Designing a minibinder against a bacterial TIGR00725 family protein

A lone tryptophan sits in a loop of the site studied here, on a bacterial protein of the TIGR00725 family. The rest of the site combines helices and loops, with hydrophobic side chains among polar and charged ones. All structures and binding changes below are computed, and none was measured in the laboratory.

Target sequence: MMKKLIGVIGGRDATPELEEIAYQVGRLIAKNSYGLVCGGRGGIMEAAARGCAEQGGLTVGILLGEDTSEANPYIQVAIPTGLGIARNLLVVRAAEGLIAIDGKFGTLSEIAFALQLEKPLVGIYTWDVEPTMPTAQSAEEAMQKLLSMIA

Starting binder, 65 residues: MTEEEKKLGKAFVRLVKVAKKKGKLDKFALMIMRMLQGAEENPENQPEYLELMEEFADEIEKIEQ

The predicted pose of the binder on its target:
Amino acid sequence: MMKKLIGVIGGRDATPELEEIAYQVGRLIAKNSYGLVCGGRGGIMEAAARGCAEQGGLTVGILLGEDTSEANPYIQVAIPTGLGIARNLLVVRAAEGLIAIDGKFGTLSEIAFALQLEKPLVGIYTWDVEPTMPTAQSAEEAMQKLLSMIA
Amino acid sequence: MTEEEKKLGKAFVRLVKVAKKKGKLDKFALMIMRMLQGAEENPENQPEYLELMEEFADEIEKIEQ
Repeated sequence: MMKKLIGVIGGRDATPELEEIAYQVGRLIAKNSYGLVCGGRGGIMEAAARGCAEQGGLTVGILLGEDTSEANPYIQVAIPTGLGIARNLLVVRAAEGLIAIDGKFGTLSEIAFALQLEKPLVGIYTWDVEPTMPTAQSAEEAMQKLLSMIA
Repeated sequence: MTEEEKKLGKAFVRLVKVAKKKGKLDKFALMIMRMLQGAEENPENQPEYLELMEEFADEIEKIEQ
């Protein structure tokens, strides 16, 4: 049985308020019996991984480099790629759906990939580049919307 | 986010869309991502990266499948 994953994408330098939302998203991912996949770094990624791991969920990090040294401490399965920022496409492909929180150009790339790969996606205070992309202002709202799109 | 960043973001989204439509996303993923990384690391050159992304999207659009 293959574990299904929800992706969390967002920046390394988010506000504490947005990191708290990411943490709650991570908790909800685990509570809904999904694993979490992310780029494995800090900020939004780390907060979400912490929330997921603390709720007993699986956390997967798809990393930039050739070893696992850059993984935040809440990544349980760390996959080094050596692909640098191109690994962002792998994060999107691995996910059944994604939640994007804040973020800069790395997050933009994952949003663009998710849109073109037709992956369910909900944004929280992030890039406004697609009028039809669902948005939310809380972890609960985002998760509810995302799960309705996956089902 | 500046107006220039918003324009760059929309150009990037279009570039990915065109690459996917033409079956070239995997082939060009690294190049596309390097353009975006370049724009992020060199904000003063964002207009040049915008133009590059638009030109690359136009070239990919011409590809016959």

The binder meets the target mainly through its first two helices. Each trial mutates the working design, the best one so far, and is compared with it.

What happens on mutating the binder's methionine 1 to arginine? Binding is predicted to strengthen. Methionine rests against the target's Trp127; arginine keeps that contact and adds a hydrogen bond to the Gly103 backbone, while the binder's Glu5 gains contact with the target's Phe105. A long side chain with a polar tip probably suits this loop. Arg1 enters the working design.

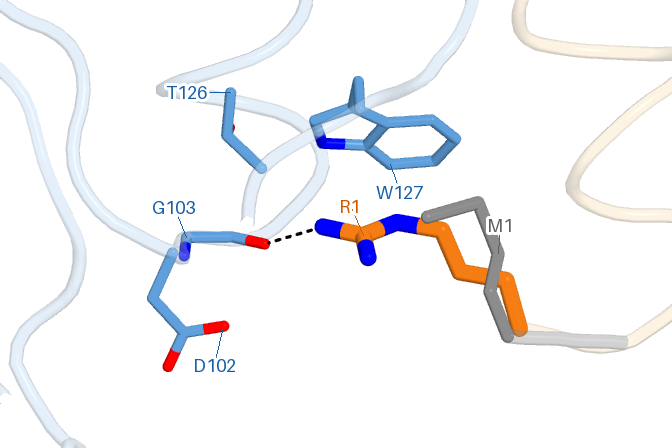
Methionine 1 to arginine, with the old side chain gray, the new one orange, and the target's Asp102, Gly103, Thr126 and Trp127 blue. Throughout, dashed lines are the polar contacts of just the one model drawn; only those that persist from model to model count as bonds in the text.

What about lysine 27 to arginine, in the second helix? The mutation is predicted to be harmless, with no real gain. Neither side chain makes lasting contact with the target, and both are positively charged. Lys27 stays.

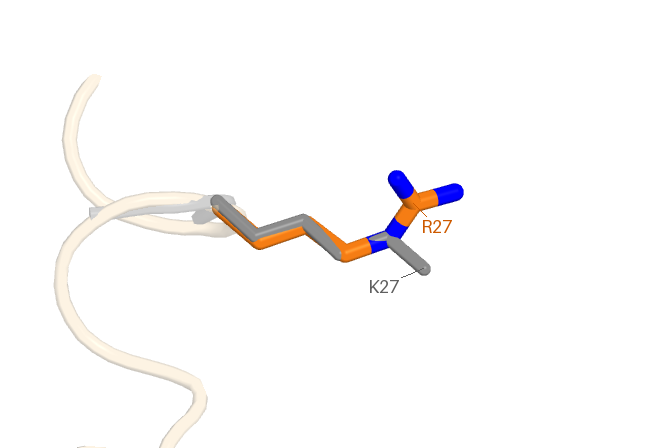
Lysine 27 to arginine, with no target residue near enough to show.

How does the binder fare with arginine 1 to tryptophan and glutamate 40 to alanine? Together they are predicted to weaken binding sharply. Tryptophan touches the target's Gly103, Lys104 and Trp127 but lacks the backbone hydrogen bond. Ala40 still meets Phe105, while the binder's Met33 loses the target's Asn88. Either mutation could be responsible, and neither is kept.

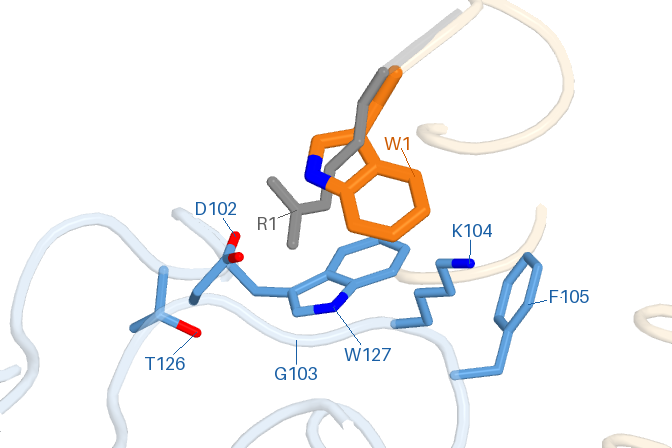
Arginine 1 to tryptophan, beside the target's Gly103, Lys104 and Trp127.

What does phenylalanine 12 to leucine do in the first helix? It is expected to hurt badly. Leucine reaches the same target residues, Leu108, Ser109 and Ala112, and the binder's Glu5 even gains Trp127. The broad aromatic ring may cover this helical surface more fully than leucine can. Phe12 remains.

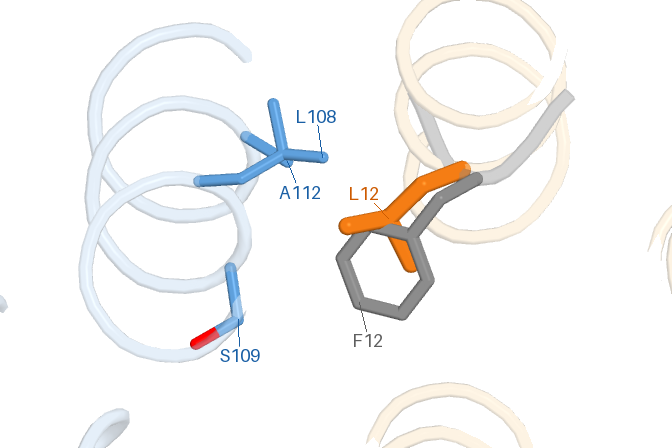
Phenylalanine 12 to leucine, facing the target's Leu108, Ser109 and Ala112.

And glutamate 5 to tryptophan, combined with phenylalanine 12 to tyrosine? Predicted binding weakens. Trp5 adds the target's Lys104 and Trp127 to its Phe105 contact, and Tyr12 keeps its neighbours while hydrogen bonding to Ser109. Other contacts appear too, but the binder's Lys20 loses Leu117, and its Met33 loses Asn88 and Ser109. The added bulk may shift the helices, though the two effects cannot be separated. Both are dropped.

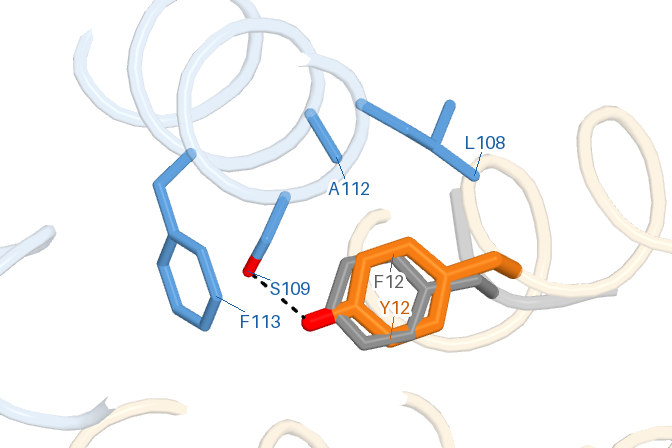
Phenylalanine 12 to tyrosine, near the target's Leu108, Ser109, Ala112 and Phe113.

How does glutamate 5 to tyrosine perform alone? It is predicted to be very harmful. Tyrosine keeps the target's Phe105 and reaches Trp127, while the binder's Arg1 loses its contact with that tryptophan. The ring may be competing for room at the loop. Glu5 stays.

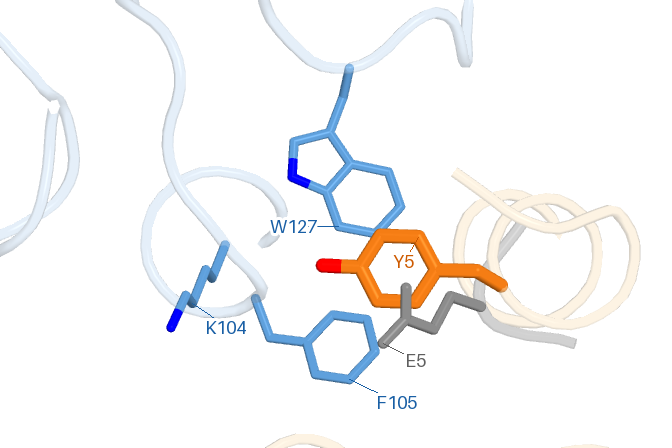
Glutamate 5 to tyrosine, with the target's Lys104, Phe105 and Trp127.

What follows from methionine 33 to alanine with aspartate 58 to glutamate? The pair is predicted to weaken binding greatly. From the second helix, methionine spans the target's Ile85, Ala86, Asn88, Ser109 and Phe113, whereas alanine reaches only Ile85. Position 58, in the third helix, has no lasting target contact either way. Lost packing at 33 is the likelier cause, although it is not tested alone. Neither is retained.

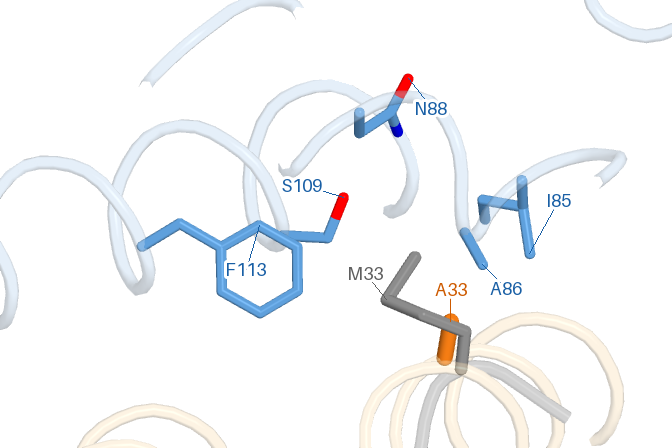
Methionine 33 to alanine, among the target's Ile85, Ala86, Asn88, Ser109 and Phe113.

What is the effect of glutamate 40 to isoleucine, late in the second helix? It is expected to hurt. Both side chains touch the target's Phe105, but the binder's Met33 loses Asn88 and its Leu36 loses Ser109. A stiff, branched side chain may seat this helix less well. Glu40 is kept.

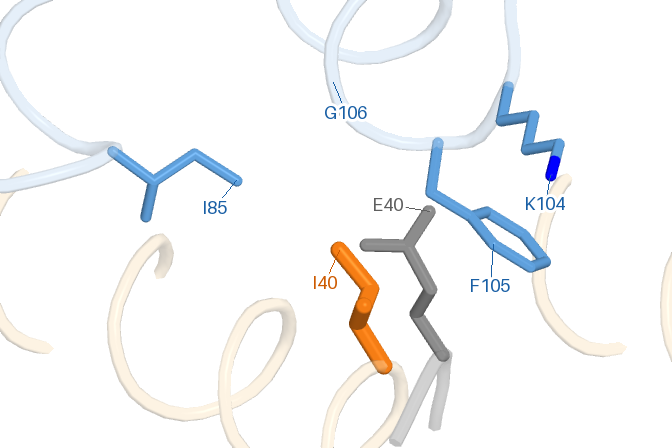
Glutamate 40 to isoleucine, near the target's Ile85, Lys104, Phe105 and Gly106.

How about lysine 17 to asparagine, in the first helix? This is predicted to weaken binding substantially. Both residues touch the target's Gln116, and the binder's Met33 loses Asn88, which hardly explains so large an effect. Lysine's length, charge or greater preference for helices may matter. Lys17 stays.

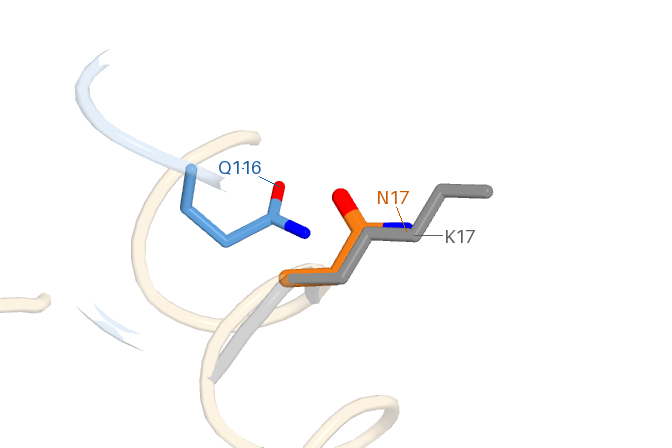
Lysine 17 to asparagine, next to the target's Gln116.

What comes of leucine 36 to tyrosine? The mutation is predicted to be severely harmful. Leucine lies against the target's Phe105 and Ser109, but with tyrosine the complex cannot be modelled reliably, so its contacts are unknown. The larger ring may not fit between the helices. Leu36 remains.

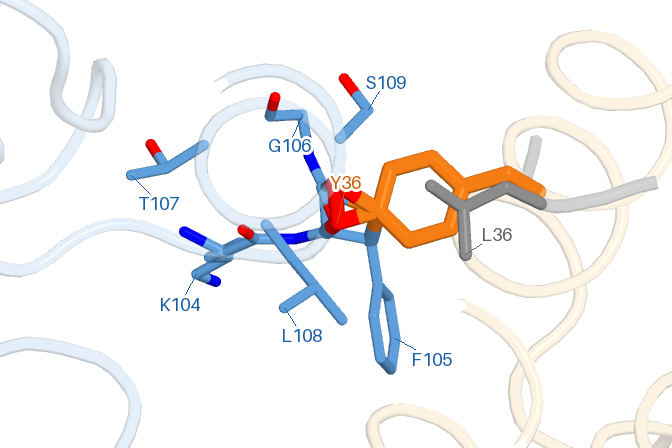
Leucine 36 to tyrosine, with the target's residues from Lys104 to Ser109.

What if lysine 20 to glutamate accompanies glutamine 37 to glutamate? Together they are expected to hurt. Lys20 reaches the target's Gln116 and Leu117, but the shorter glutamate touches only Gln116. Position 37 keeps its contact with Ile85, now placing a charge beside that hydrophobic residue. Either could contribute, and both are set aside.

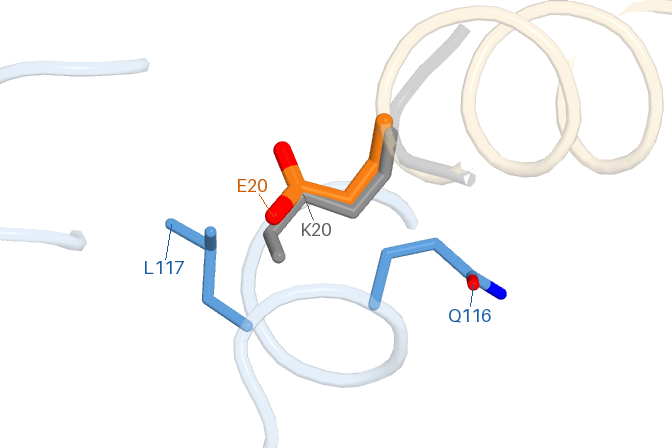
Lysine 20 to glutamate, beside the target's Gln116 and Leu117.

And lysine 20 to histidine with alanine 39 to tryptophan? Binding is predicted to weaken considerably. Histidine also keeps the target's Gln116 and loses Leu117. Trp39 leans on Phe105, which alanine only grazes, but the binder's Leu36 loses Ser109. Reduced reach at 20 and crowding at 39 are both plausible causes. Neither goes forward.

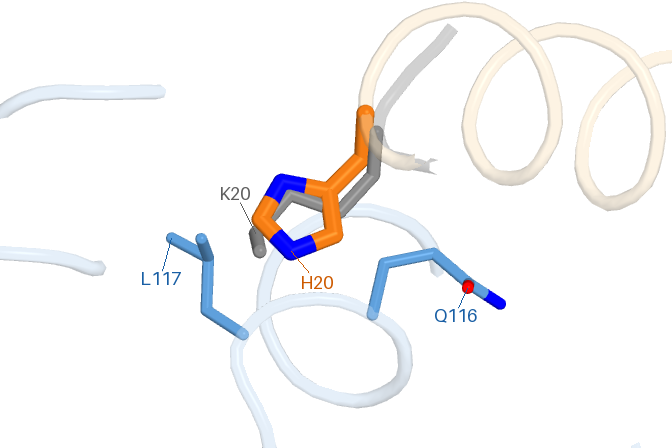
Lysine 20 to histidine, with the target's Gln116 and Leu117.

What does glutamate 5 to histidine bring? It is expected to hurt a great deal. Histidine keeps the target's Phe105 and adds Trp127, and the binder's Arg1 gains a salt bridge with Asp102. These gains do not explain the outcome, but every ring tried at position 5 has come with weaker predicted binding. Glu5 stays.

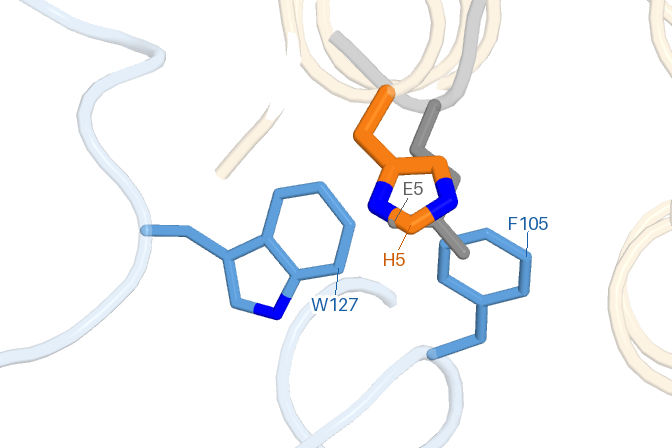
Glutamate 5 to histidine, near the target's Phe105 and Trp127.

How does arginine 1 to tyrosine compare? It is predicted to be harmful. Tyrosine preserves the hydrogen bond to the target's Gly103 backbone and the Trp127 contact, and adds Thr126. That bond alone therefore seems insufficient; arginine's flexibility, or its positive charge near Asp102, may also count. Arg1 is retained.

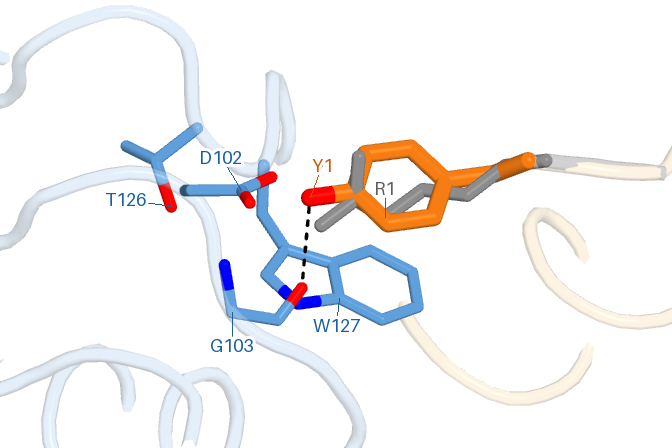
Arginine 1 to tyrosine, among the target's Asp102, Gly103, Thr126 and Trp127.

And arginine 1 to leucine? Predicted binding weakens steeply. Leucine touches the target's Trp127, but its side chain cannot hydrogen bond to Gly103, and the binder's Glu5 loses Phe105. With the methionine and tyrosine results, this suggests the loop prefers both a polar tip and a positive charge. Arg1 stays.

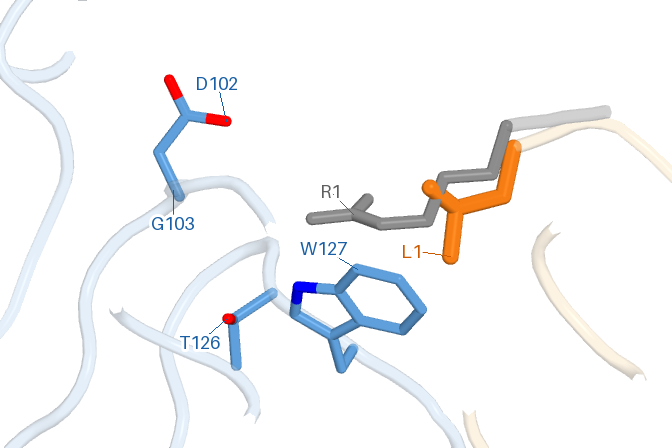
Arginine 1 to leucine, by the target's Asp102, Gly103, Thr126 and Trp127.

What happens with alanine 29 to asparagine, in the second helix? Binding is predicted to strengthen greatly. Alanine just brushes the target's Leu89, whereas asparagine settles against it and hydrogen bonds to the Ala86 backbone. The amide seems to fill spare room while finding a polar partner. Asn29 joins the working design.

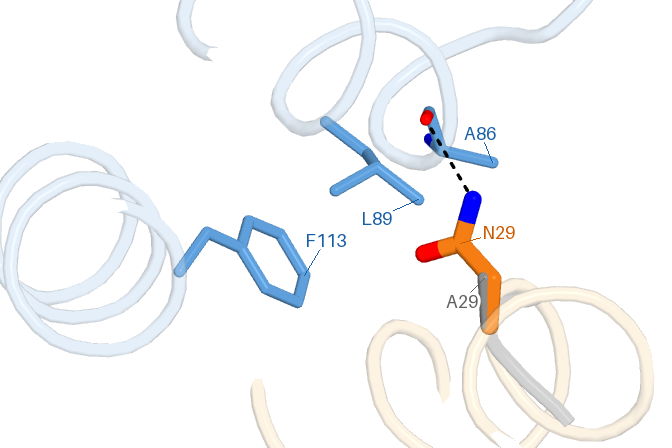
Alanine 29 to asparagine, with the target's Ala86, Leu89 and Phe113.

What about leucine 8 to valine together with glycine 9 to alanine, in the first helix? The pair is expected to help. Valine keeps leucine's contact with the target's Phe105. Glycine scarcely reaches the target, but alanine's methyl group meets Leu108 and Trp127, and the binder's Arg1 gains a salt bridge with Asp102. Alanine may fill a gap and steady the helix, though neither mutation can be credited alone. Both are carried forward.

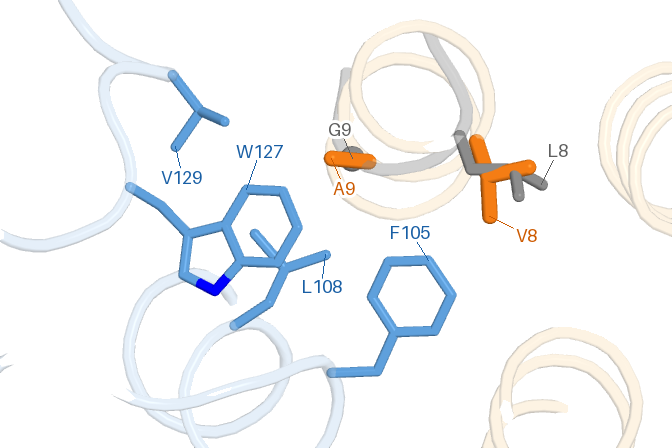
Leucine 8 to valine and glycine 9 to alanine, facing the target's Phe105, Leu108, Trp127 and Val129.

The best design overall carries Arg1, Val8, Ala9 and Asn29. Its interface is modelled with confidence, and it is predicted to bind much more strongly than the starting binder.

Final sequence: RTEEEKKVAKAFVRLVKVAKKKGKLDKFNLMIMRMLQGAEENPENQPEYLELMEEFADEIEKIEQ

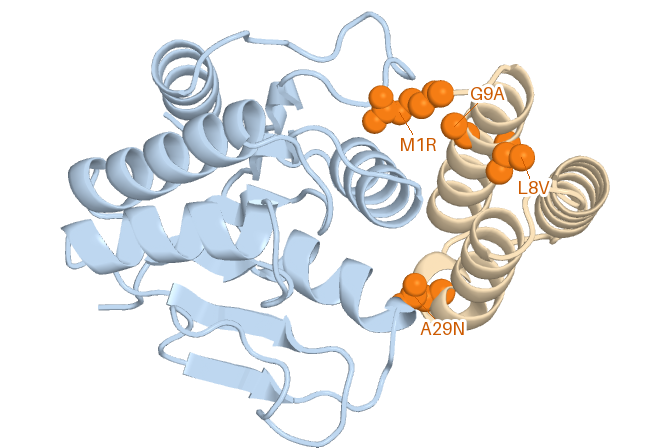
The final complex, with the target pale blue, the binder pale orange, and the side chains that differ from the start as orange spheres.

For this target, the predictions favor a hydrophobic centre bordered by well-placed polar groups. In the centre, they favor the binder's Phe12 over the target's Leu108, Ser109 and Ala112, Leu36 against Phe105, and probably a long, flexible Met33 between Ile85 and Phe113. Val8 and Ala9 suit the Phe105 and Trp127 region as a pair. Around the edge, they favor Arg1 reaching the target's Asp102, Gly103 and Trp127, a small amide at 29 for the Ala86 backbone, glutamates at 5 and 40, and lysine at 17 and probably 20, near Gln116. The binder's Val13, Val16 and Leu25 add packing and its Asp26 pairs with the target's Arg93, though these go untested.

The predictions argue against rings at binder positions 5 and 36, smaller side chains at 12, 17 and probably 33, isoleucine at 40, and giving up the charge at 1. Extra contacts alone are a poor guide: the favored designs add a backbone hydrogen bond or a little packing while preserving the interface already there.